# Mutating a nanobody against a helical surface of a Hyphomicrobium protein

The nanobody covers a helical surface on an AMP-binding domain-containing protein from Hyphomicrobium. One stretch of this surface presents a tyrosine among acidic and basic side chains. Another, later in the sequence, presents a valine and a glycine alongside charged residues.

Target sequence, possibly one domain of the protein: MRKSIGTSAALDIIGDFQDVLRDRLYEFEKCKDASPAAQFKVLHDLSTTAETLGLLELALASERLVYQLRYDPDAPYDSDLSAAVVDAGGRAIHAIEDYLRHASH

Starting nanobody (VHH) sequence: QVQLQESGGGLVQPGGSLRLSCAASGDSFSLNVMGWYRQAPGHQRELVAVKSLSGSTEYTESVKGRFTISRDNARKMVYLQMNSLKPEDTAVYYCNAKLLGYVGGVYRFVDYWGQGTQVTVSS

Predicted starting complex, target first:
Amino acid sequence: MRKSIGTSAALDIIGDFQDVLRDRLYEFEKCKDASPAAQFKVLHDLSTTAETLGLLELALASERLVYQLRYDPDAPYDSDLSAAVVDAGGRAIHAIEDYLRHASH
Amino acid sequence: QVQLQESGGGLVQPGGSLRLSCAASGDSFSLNVMGWYRQAPGHQRELVAVKSLSGSTEYTESVKGRFTISRDNARKMVYLQMNSLKPEDTAVYYCNAKLLGYVGGVYRFVDYWGQGTQVTVSS
Repeated sequence: MRKSIGTSAALDIIGDFQDVLRDRLYEFEKCKDASPAAQFKVLHDLSTTAETLGLLELALASERLVYQLRYDPDAPYDSDLSAAVVDAGGRAIHAIEDYLRHASH
Repeated sequence: QVQLQESGGGLVQPGGSLRLSCAASGDSFSLNVMGWYRQAPGHQRELVAVKSLSGSTEYTESVKGRFTISRDNARKMVYLQMNSLKPEDTAVYYCNAKLLGYVGGVYRFVDYWGQGTQVTVSS
């Protein structure tokens, strides 16, 4: 990837994806008591966002929770898996923000 | 480490208007969602309006068409324009910010609350 060519345009695109990721994580936080169908949709959207951005840790954490919900749909969210999703998301956002801060020169 | 300061509350007649303001100070990294909640005596605190960083909004049904939330992200401000006020809108209004914080070695959502501002709608 050409880091310096189109730096302003690339930073704008990365910033837009960061905002989408923040919204997906907020929707995930809201849905933990929602119906299984609503939870699957939110997790699918989050996993897709993570894969598009190459955020492997977040994508894997999201998929593990989807798997748990599919195999035990009557159980509440696994609290450790749910916390792992939020933590992976926060790490990704922090890394993106650090990148944007240092690359804005 | 976010502090929220509300202003703009007061006494108003039915049909009147007020504009609430909330200023956030402190770590600006993750002001993801800001909004307003209210609590009347003898009732639980309820959502009034929220607005995400990307601009998505949510209102409680009883205020739709009368209240408008807006944000100035650069100044870390959120506003609530309240029109056509009714006695049922009488409550303490609280500013809320929800953000990803780094707490105990992990990221998690953290809520911050203002001190509240009284809105009284009385004939």

All structures and effects described here are predicted, and none rests on a measurement. Residues are numbered sequentially along each chain, without an antibody scheme.

At the start, the binder's CDR1 loop lies against target Arg22, Tyr26, Ile93, His94 and Glu97. CDR2 makes polar contacts with target Asp23 and Lys30, while CDR3 spans both stretches. Each step modifies the current lead, meaning the best design up to that point.

## 1. p.Ser54Gln

Swapping in p.Ser54Gln is predicted to leave the nanobody an equally good binder. In CDR2, Ser54 hydrogen-bonds to target Asp23. The longer glutamine makes a backbone hydrogen bond there instead and rests against target Asp19, Val20 and Asp23. The exchange appears to balance out, and the starting design is retained.

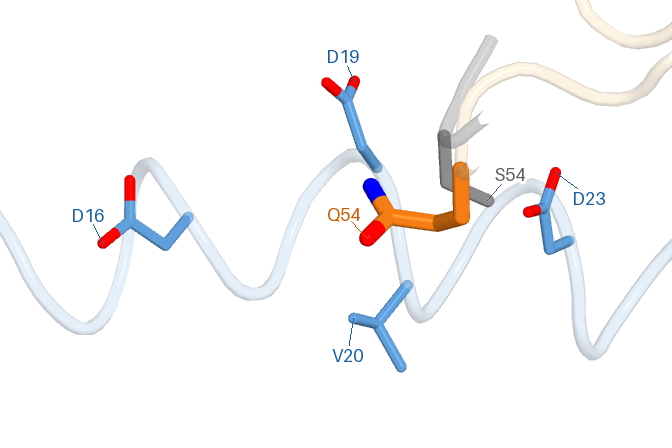
Binder p.Ser54Gln with target Asp19, Val20 and Asp23, showing the old side chain in gray, the new one in orange and target residues in blue. Dashes in these pictures mark polar contacts in a single prediction; the description keeps to bonds found in a majority of the models.

## 2. p.Tyr107Phe

The computed verdict on p.Tyr107Phe is greatly reduced binding. In CDR3, Tyr107 forms a backbone hydrogen bond to target Asp87 and lies across that residue, Gly90, Arg91 and His94. Phenylalanine lacks only the hydroxyl, yet the variant cannot be placed reliably and is dropped. The contacts do not explain so large a loss.

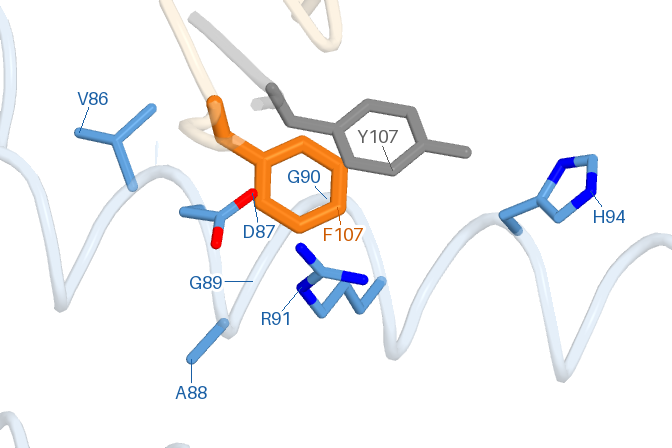
Binder p.Tyr107Phe, overlaid on the earlier pose, with target Asp87, Gly90, Arg91 and His94.

## 3. p.Val33His

The predicted affinity of the p.Val33His variant, set against the current lead, comes out about even. Valine and histidine at this CDR1 position both touch target Tyr26, and the polar ring finds no additional partner. The mutation is not adopted here.

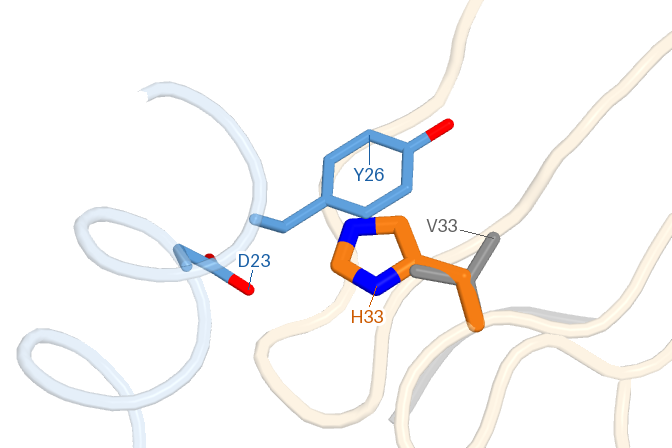
Binder p.Val33His with target Asp23 and Tyr26.

## 4. p.Val106Arg

Were the binder to take on p.Val106Arg, the expected result would be essentially no change in binding. Both side chains at this CDR3 position lean on target Asp87. Arginine offers a complementary charge but forms no salt bridge, and the lead stands.

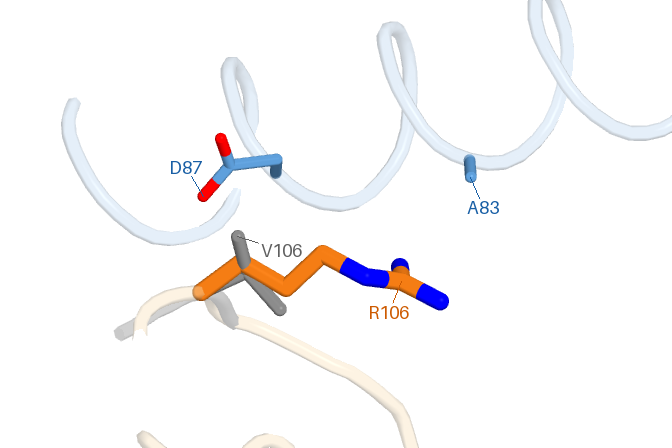
Binder p.Val106Arg with target Ala83 and Asp87.

## 5. p.Val50Leu

Introducing p.Val50Leu is predicted to leave binding about as strong as before. Val50 in CDR2 only grazes target Tyr26, and leucine does the same despite its extra carbon. Valine stays.

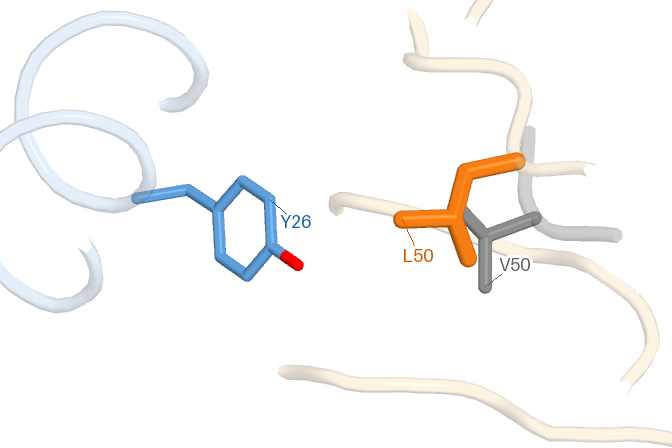
Binder p.Val50Leu with target Tyr26.

## 6. p.Arg108Phe

For p.Arg108Phe, the modelled verdict is much weaker binding. Arg108 in CDR3 has only marginal contact with target Val86, but the phenylalanine variant has no dependable binding position and is rejected. So slight a contact does not account for the effect.

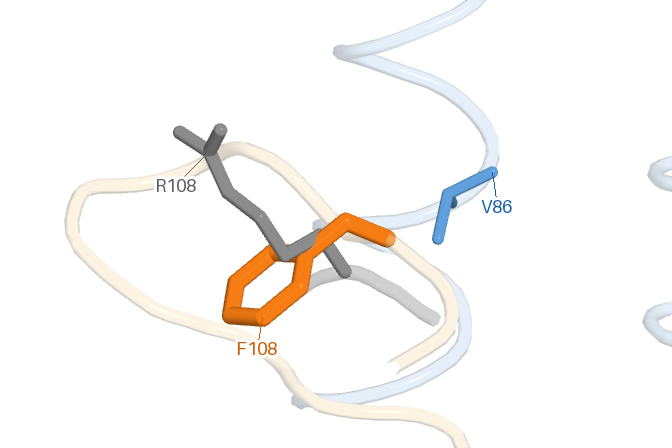
Binder p.Arg108Phe, overlaid on the earlier pose, with target Val86.

## 7. p.Leu31Arg

In predicted affinity, the p.Leu31Arg variant comes out ahead of the current lead. Leu31 in CDR1 has no consistent partner, whereas arginine forms a salt bridge with target Glu97 and lies against target Arg22 despite their like charges.

Elsewhere, binder Leu53 and Ser54 gain backbone hydrogen bonds to target Asp23, binder Glu58 approaches the similarly charged target Glu27, and binder Tyr107 loses contact with target His94. The new polar bonds plausibly outweigh these costs. The mutation is carried forward.

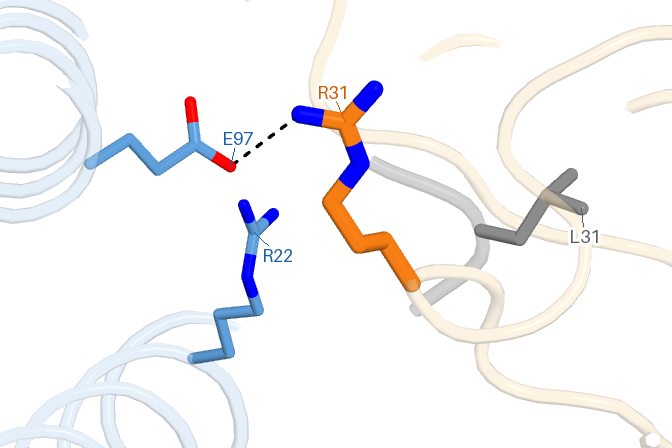
Binder p.Leu31Arg with target Arg22 and Glu97.

## 8. p.Tyr107Phe

Were the lead, now carrying Arg31, to take on p.Tyr107Phe, the predicted result would be a large loss of binding. The tyrosine contacts target Asp87, Gly90 and Arg91 and retains its backbone hydrogen bond. With phenylalanine, the arrangement of the complex is again uncertain, so tyrosine is kept.

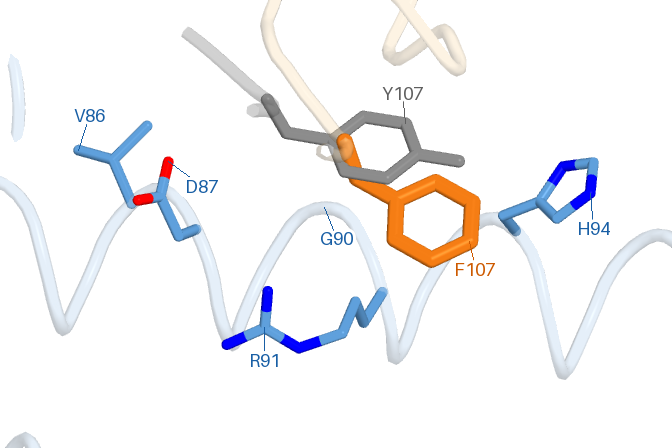
Binder p.Tyr107Phe with target Asp87, Gly90, Arg91 and His94.

## 9. p.Val106Tyr

Swapping in p.Val106Tyr is expected to leave the nanobody a comparable binder. The aromatic ring touches target Asp87 as valine does, and its added bulk reaches nothing new. The current lead is unchanged.

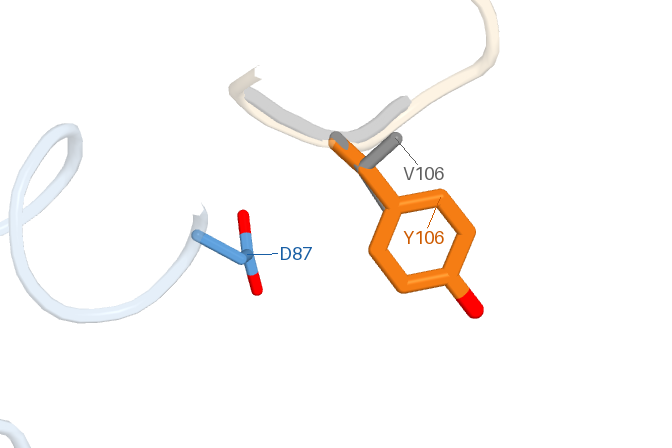
Binder p.Val106Tyr with target Asp87.

## 10. p.Arg108Tyr

The predicted verdict on p.Arg108Tyr is sharply reduced binding. Arginine merely brushes target Val86, yet the tyrosine variant yields no credible complex and is discarded. With both aromatic replacements behaving alike, Arg108 may matter through its charge or by supporting the shape of CDR3.

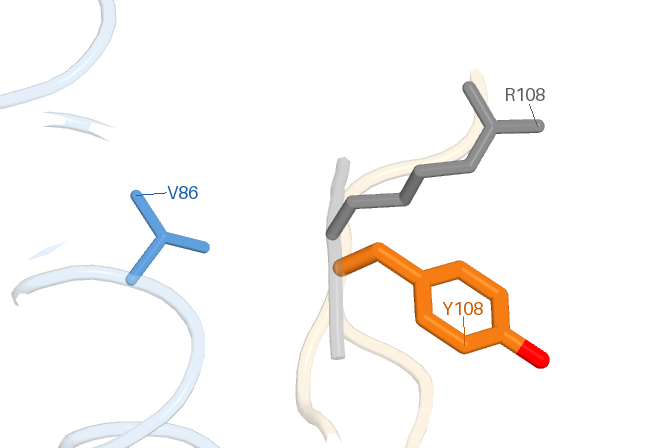
Binder p.Arg108Tyr, overlaid on the earlier pose, with target Val86.

## 11. p.Ser54Gly and p.Leu100Gly

With p.Ser54Gly and p.Leu100Gly together, computed affinity falls far behind that of the current lead. Binder Ser54 hydrogen-bonds to target Asp23, and Leu100 in CDR3 sits against target Gly90. The variant cannot be positioned with confidence. Glycine removes both side chains and may loosen the loops, but neither mutation can be blamed individually. Both are dropped.

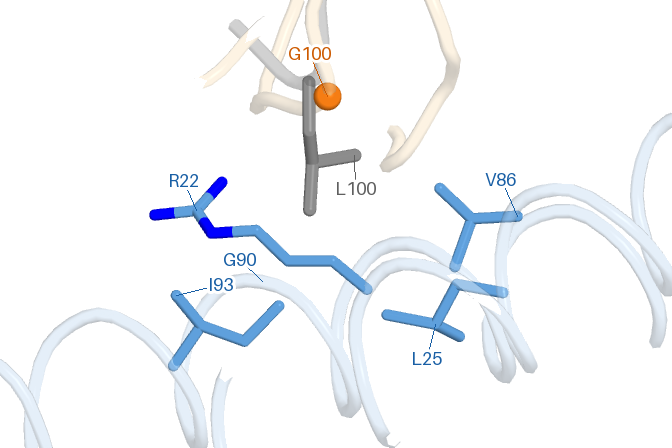
Binder p.Leu100Gly, overlaid on the earlier pose, with target Leu25, Val86, Gly90 and Ile93.

## 12. p.Ser54Gln and p.Val106Arg

Were the binder to take on both p.Ser54Gln and p.Val106Arg, the predicted result would be an improvement in binding. Binder Gln54 keeps the backbone hydrogen bond to target Asp23 and trades serine's other bond for packing against target Asp19 and Val20. Binder Arg106, like valine, touches target Asp87.

Binder Arg31 also switches its salt bridge from target Glu97 to Asp19, binder Leu53 settles against target Asp23, and binder Leu100 leaves target Gly90. Each mutation alone is neutral in the starting design, so the gain may depend on their pairing, on Arg31 or on both. The pair joins the lead.

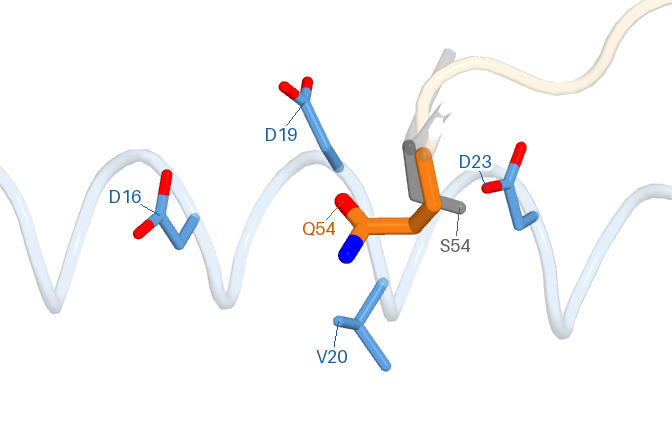
Binder p.Ser54Gln with target Asp19, Val20 and Asp23.

## 13. p.Tyr107Phe

Swapping p.Tyr107Phe into this lead is predicted to leave it a weaker binder. Phenylalanine preserves the backbone hydrogen bond to target Asp87 and the packing against target Gly90, Arg91 and His94. The penalty is milder than before, but the matching contacts leave it unexplained. Tyrosine remains.

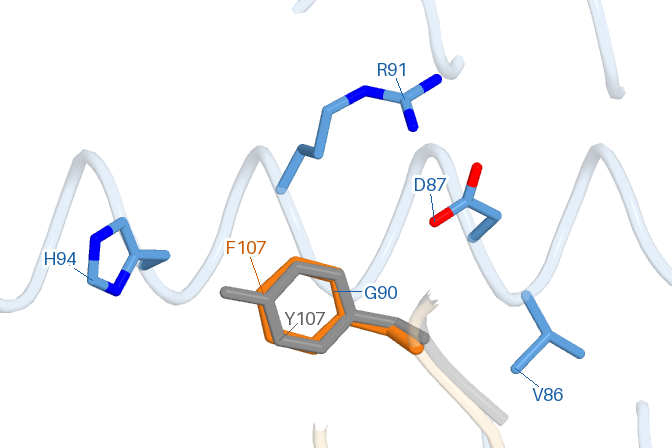
Binder p.Tyr107Phe with target Asp87, Gly90, Arg91 and His94.

## 14. p.Arg31Lys

The computed verdict on p.Arg31Lys is essentially unchanged binding. Lysine keeps the salt bridge to target Asp19 and the contact with target Arg22. It loses both the contact with target Gln18 and the close approach of like charges. Either positive side chain appears to serve, and the lead keeps arginine.

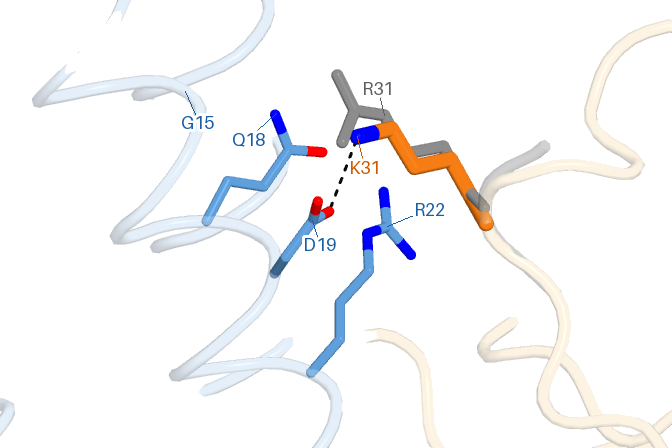
Binder p.Arg31Lys with target Gln18, Asp19 and Arg22.

## 15. p.Lys98Ile and p.Phe109Ile

The modelled affinity of the variant with p.Lys98Ile and p.Phe109Ile comes out far behind the current lead's. In CDR3, Lys98 rests on target Tyr26, while Phe109 covers target Leu25, Tyr26, Glu29 and Val86. No reliable complex emerges for the variant. Shorter, branched isoleucines may fill this space poorly, although their separate effects are unknown. Neither is kept.

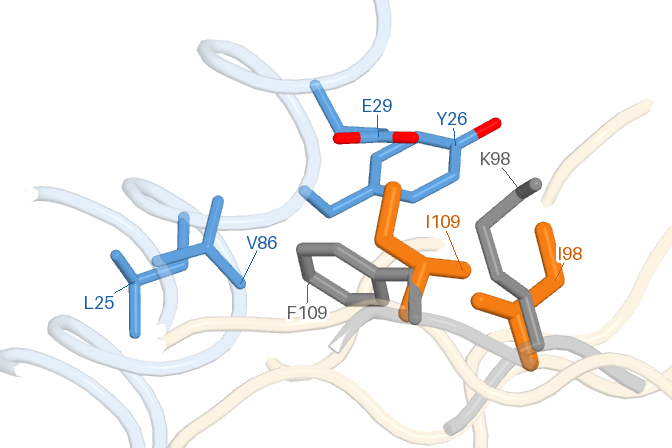
Binder p.Lys98Ile and p.Phe109Ile, overlaid on the earlier pose, with target Leu25, Tyr26, Glu29 and Val86.

## 16. p.Val33His

Were the current lead to take on p.Val33His, the expected result would be stronger binding. Histidine retains valine's contact with target Tyr26, reaches target Arg22 and hydrogen-bonds to target Asp23. Binder Leu100 also regains target Gly90. The same mutation is neutral in step 3, suggesting that the intervening changes bring a partner within reach of the ring. His33 is carried forward.

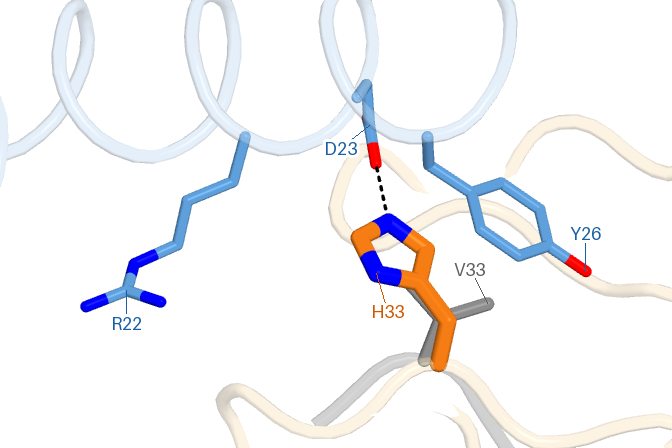
Binder p.Val33His with target Arg22, Asp23 and Tyr26.

## 17. p.Glu58Pro and p.Arg106Lys

Swapping in p.Glu58Pro and p.Arg106Lys is predicted to leave a much weaker binder. Glu58 in CDR2 forms a salt bridge with target Lys30 while lying near target Glu27, and binder Arg106 touches target Asp87. The variant has no well-defined placement and is rejected. Proline removes the charge and constrains the backbone, a plausible cause, but the lysine may contribute too.

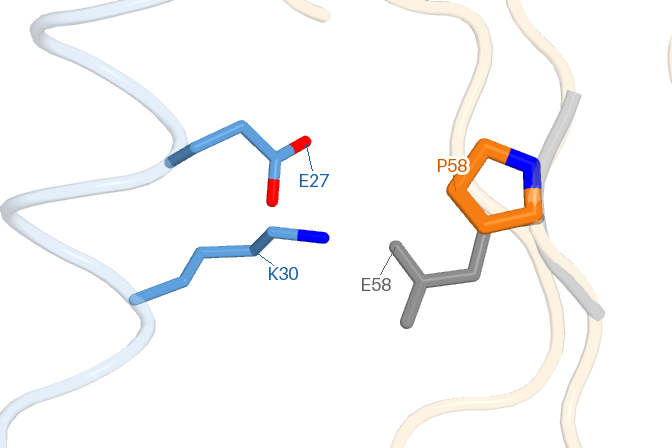
Binder p.Glu58Pro, overlaid on the earlier pose, with target Glu27 and Lys30.

## 18. p.His33Gln and p.Phe109Leu

The predicted verdict on p.His33Gln with p.Phe109Leu is reduced binding. Binder Gln33 keeps target Tyr26 but loses Arg22 and the hydrogen bond to Asp23. Binder Leu109 keeps target Tyr26, Glu29 and Val86 but misses Leu25.

Binder Arg31 and Leu53 gain contacts with target Tyr26, while binder Gln54 loses a hydrogen bond to target Asp23 and binder Tyr107 loses packing against target Asp87. Either mutation could drive the decline, and neither is adopted.

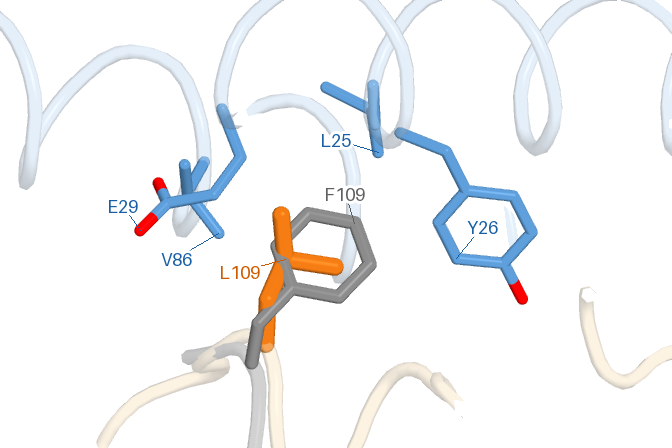
Binder p.Phe109Leu with target Leu25, Tyr26, Glu29 and Val86.

## Final design and target preferences

The best design is the lead from step 16, carrying p.Leu31Arg, p.Val33His, p.Ser54Gln and p.Val106Arg. It is predicted to bind far better than the starting nanobody, and its interface is modelled with confidence.

Final sequence: QVQLQESGGGLVQPGGSLRLSCAASGDSFSRNHMGWYRQAPGHQRELVAVKSLQGSTEYTESVKGRFTISRDNARKMVYLQMNSLKPEDTAVYYCNAKLLGYVGGRYRFVDYWGQGTQVTVSS

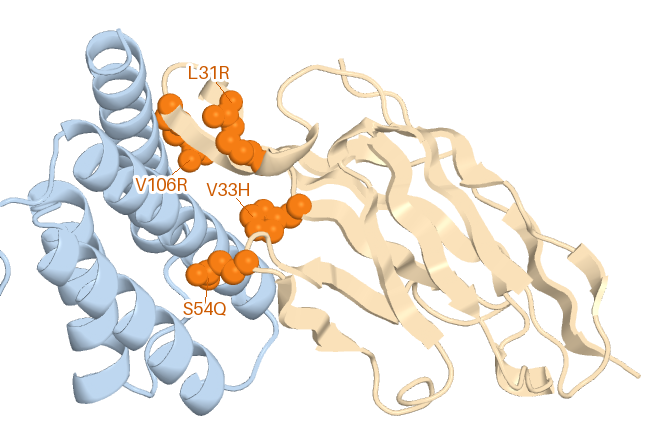
The whole final complex, with the target in pale blue, the binder in pale orange and side chains that differ from the start as orange spheres.

The predictions favor a polar network around target Asp23, which in the final design hydrogen-bonds with binder His33, Ser52, Leu53 and Gln54 through side chains and backbone. Histidine at 33, and glutamine at 54 paired with arginine at 106, help only in the presence of other changes. Binder position 31 favors a positive side chain, either arginine or lysine. Its salt bridge changes partner and is absent from the final model, so no single charge pair explains that preference.

In CDR3, the predictions favor keeping Tyr107 over target Asp87, Gly90 and Arg91, with Arg108 beside it. They also support Phe109 and Lys98 against target Tyr26, Leu100 against target Gly90, and CDR2's acidic Glu58 opposite target Lys30, although that evidence comes only from paired mutations.

Binder position 50 tolerates leucine, and position 106 accepts valine, arginine or tyrosine. The changes to avoid, according to the predictions, are phenylalanine at 107, phenylalanine or tyrosine at 108, and the tested pairs that put glycine or proline into the contact loops or replace the ring at 109 with an aliphatic side chain.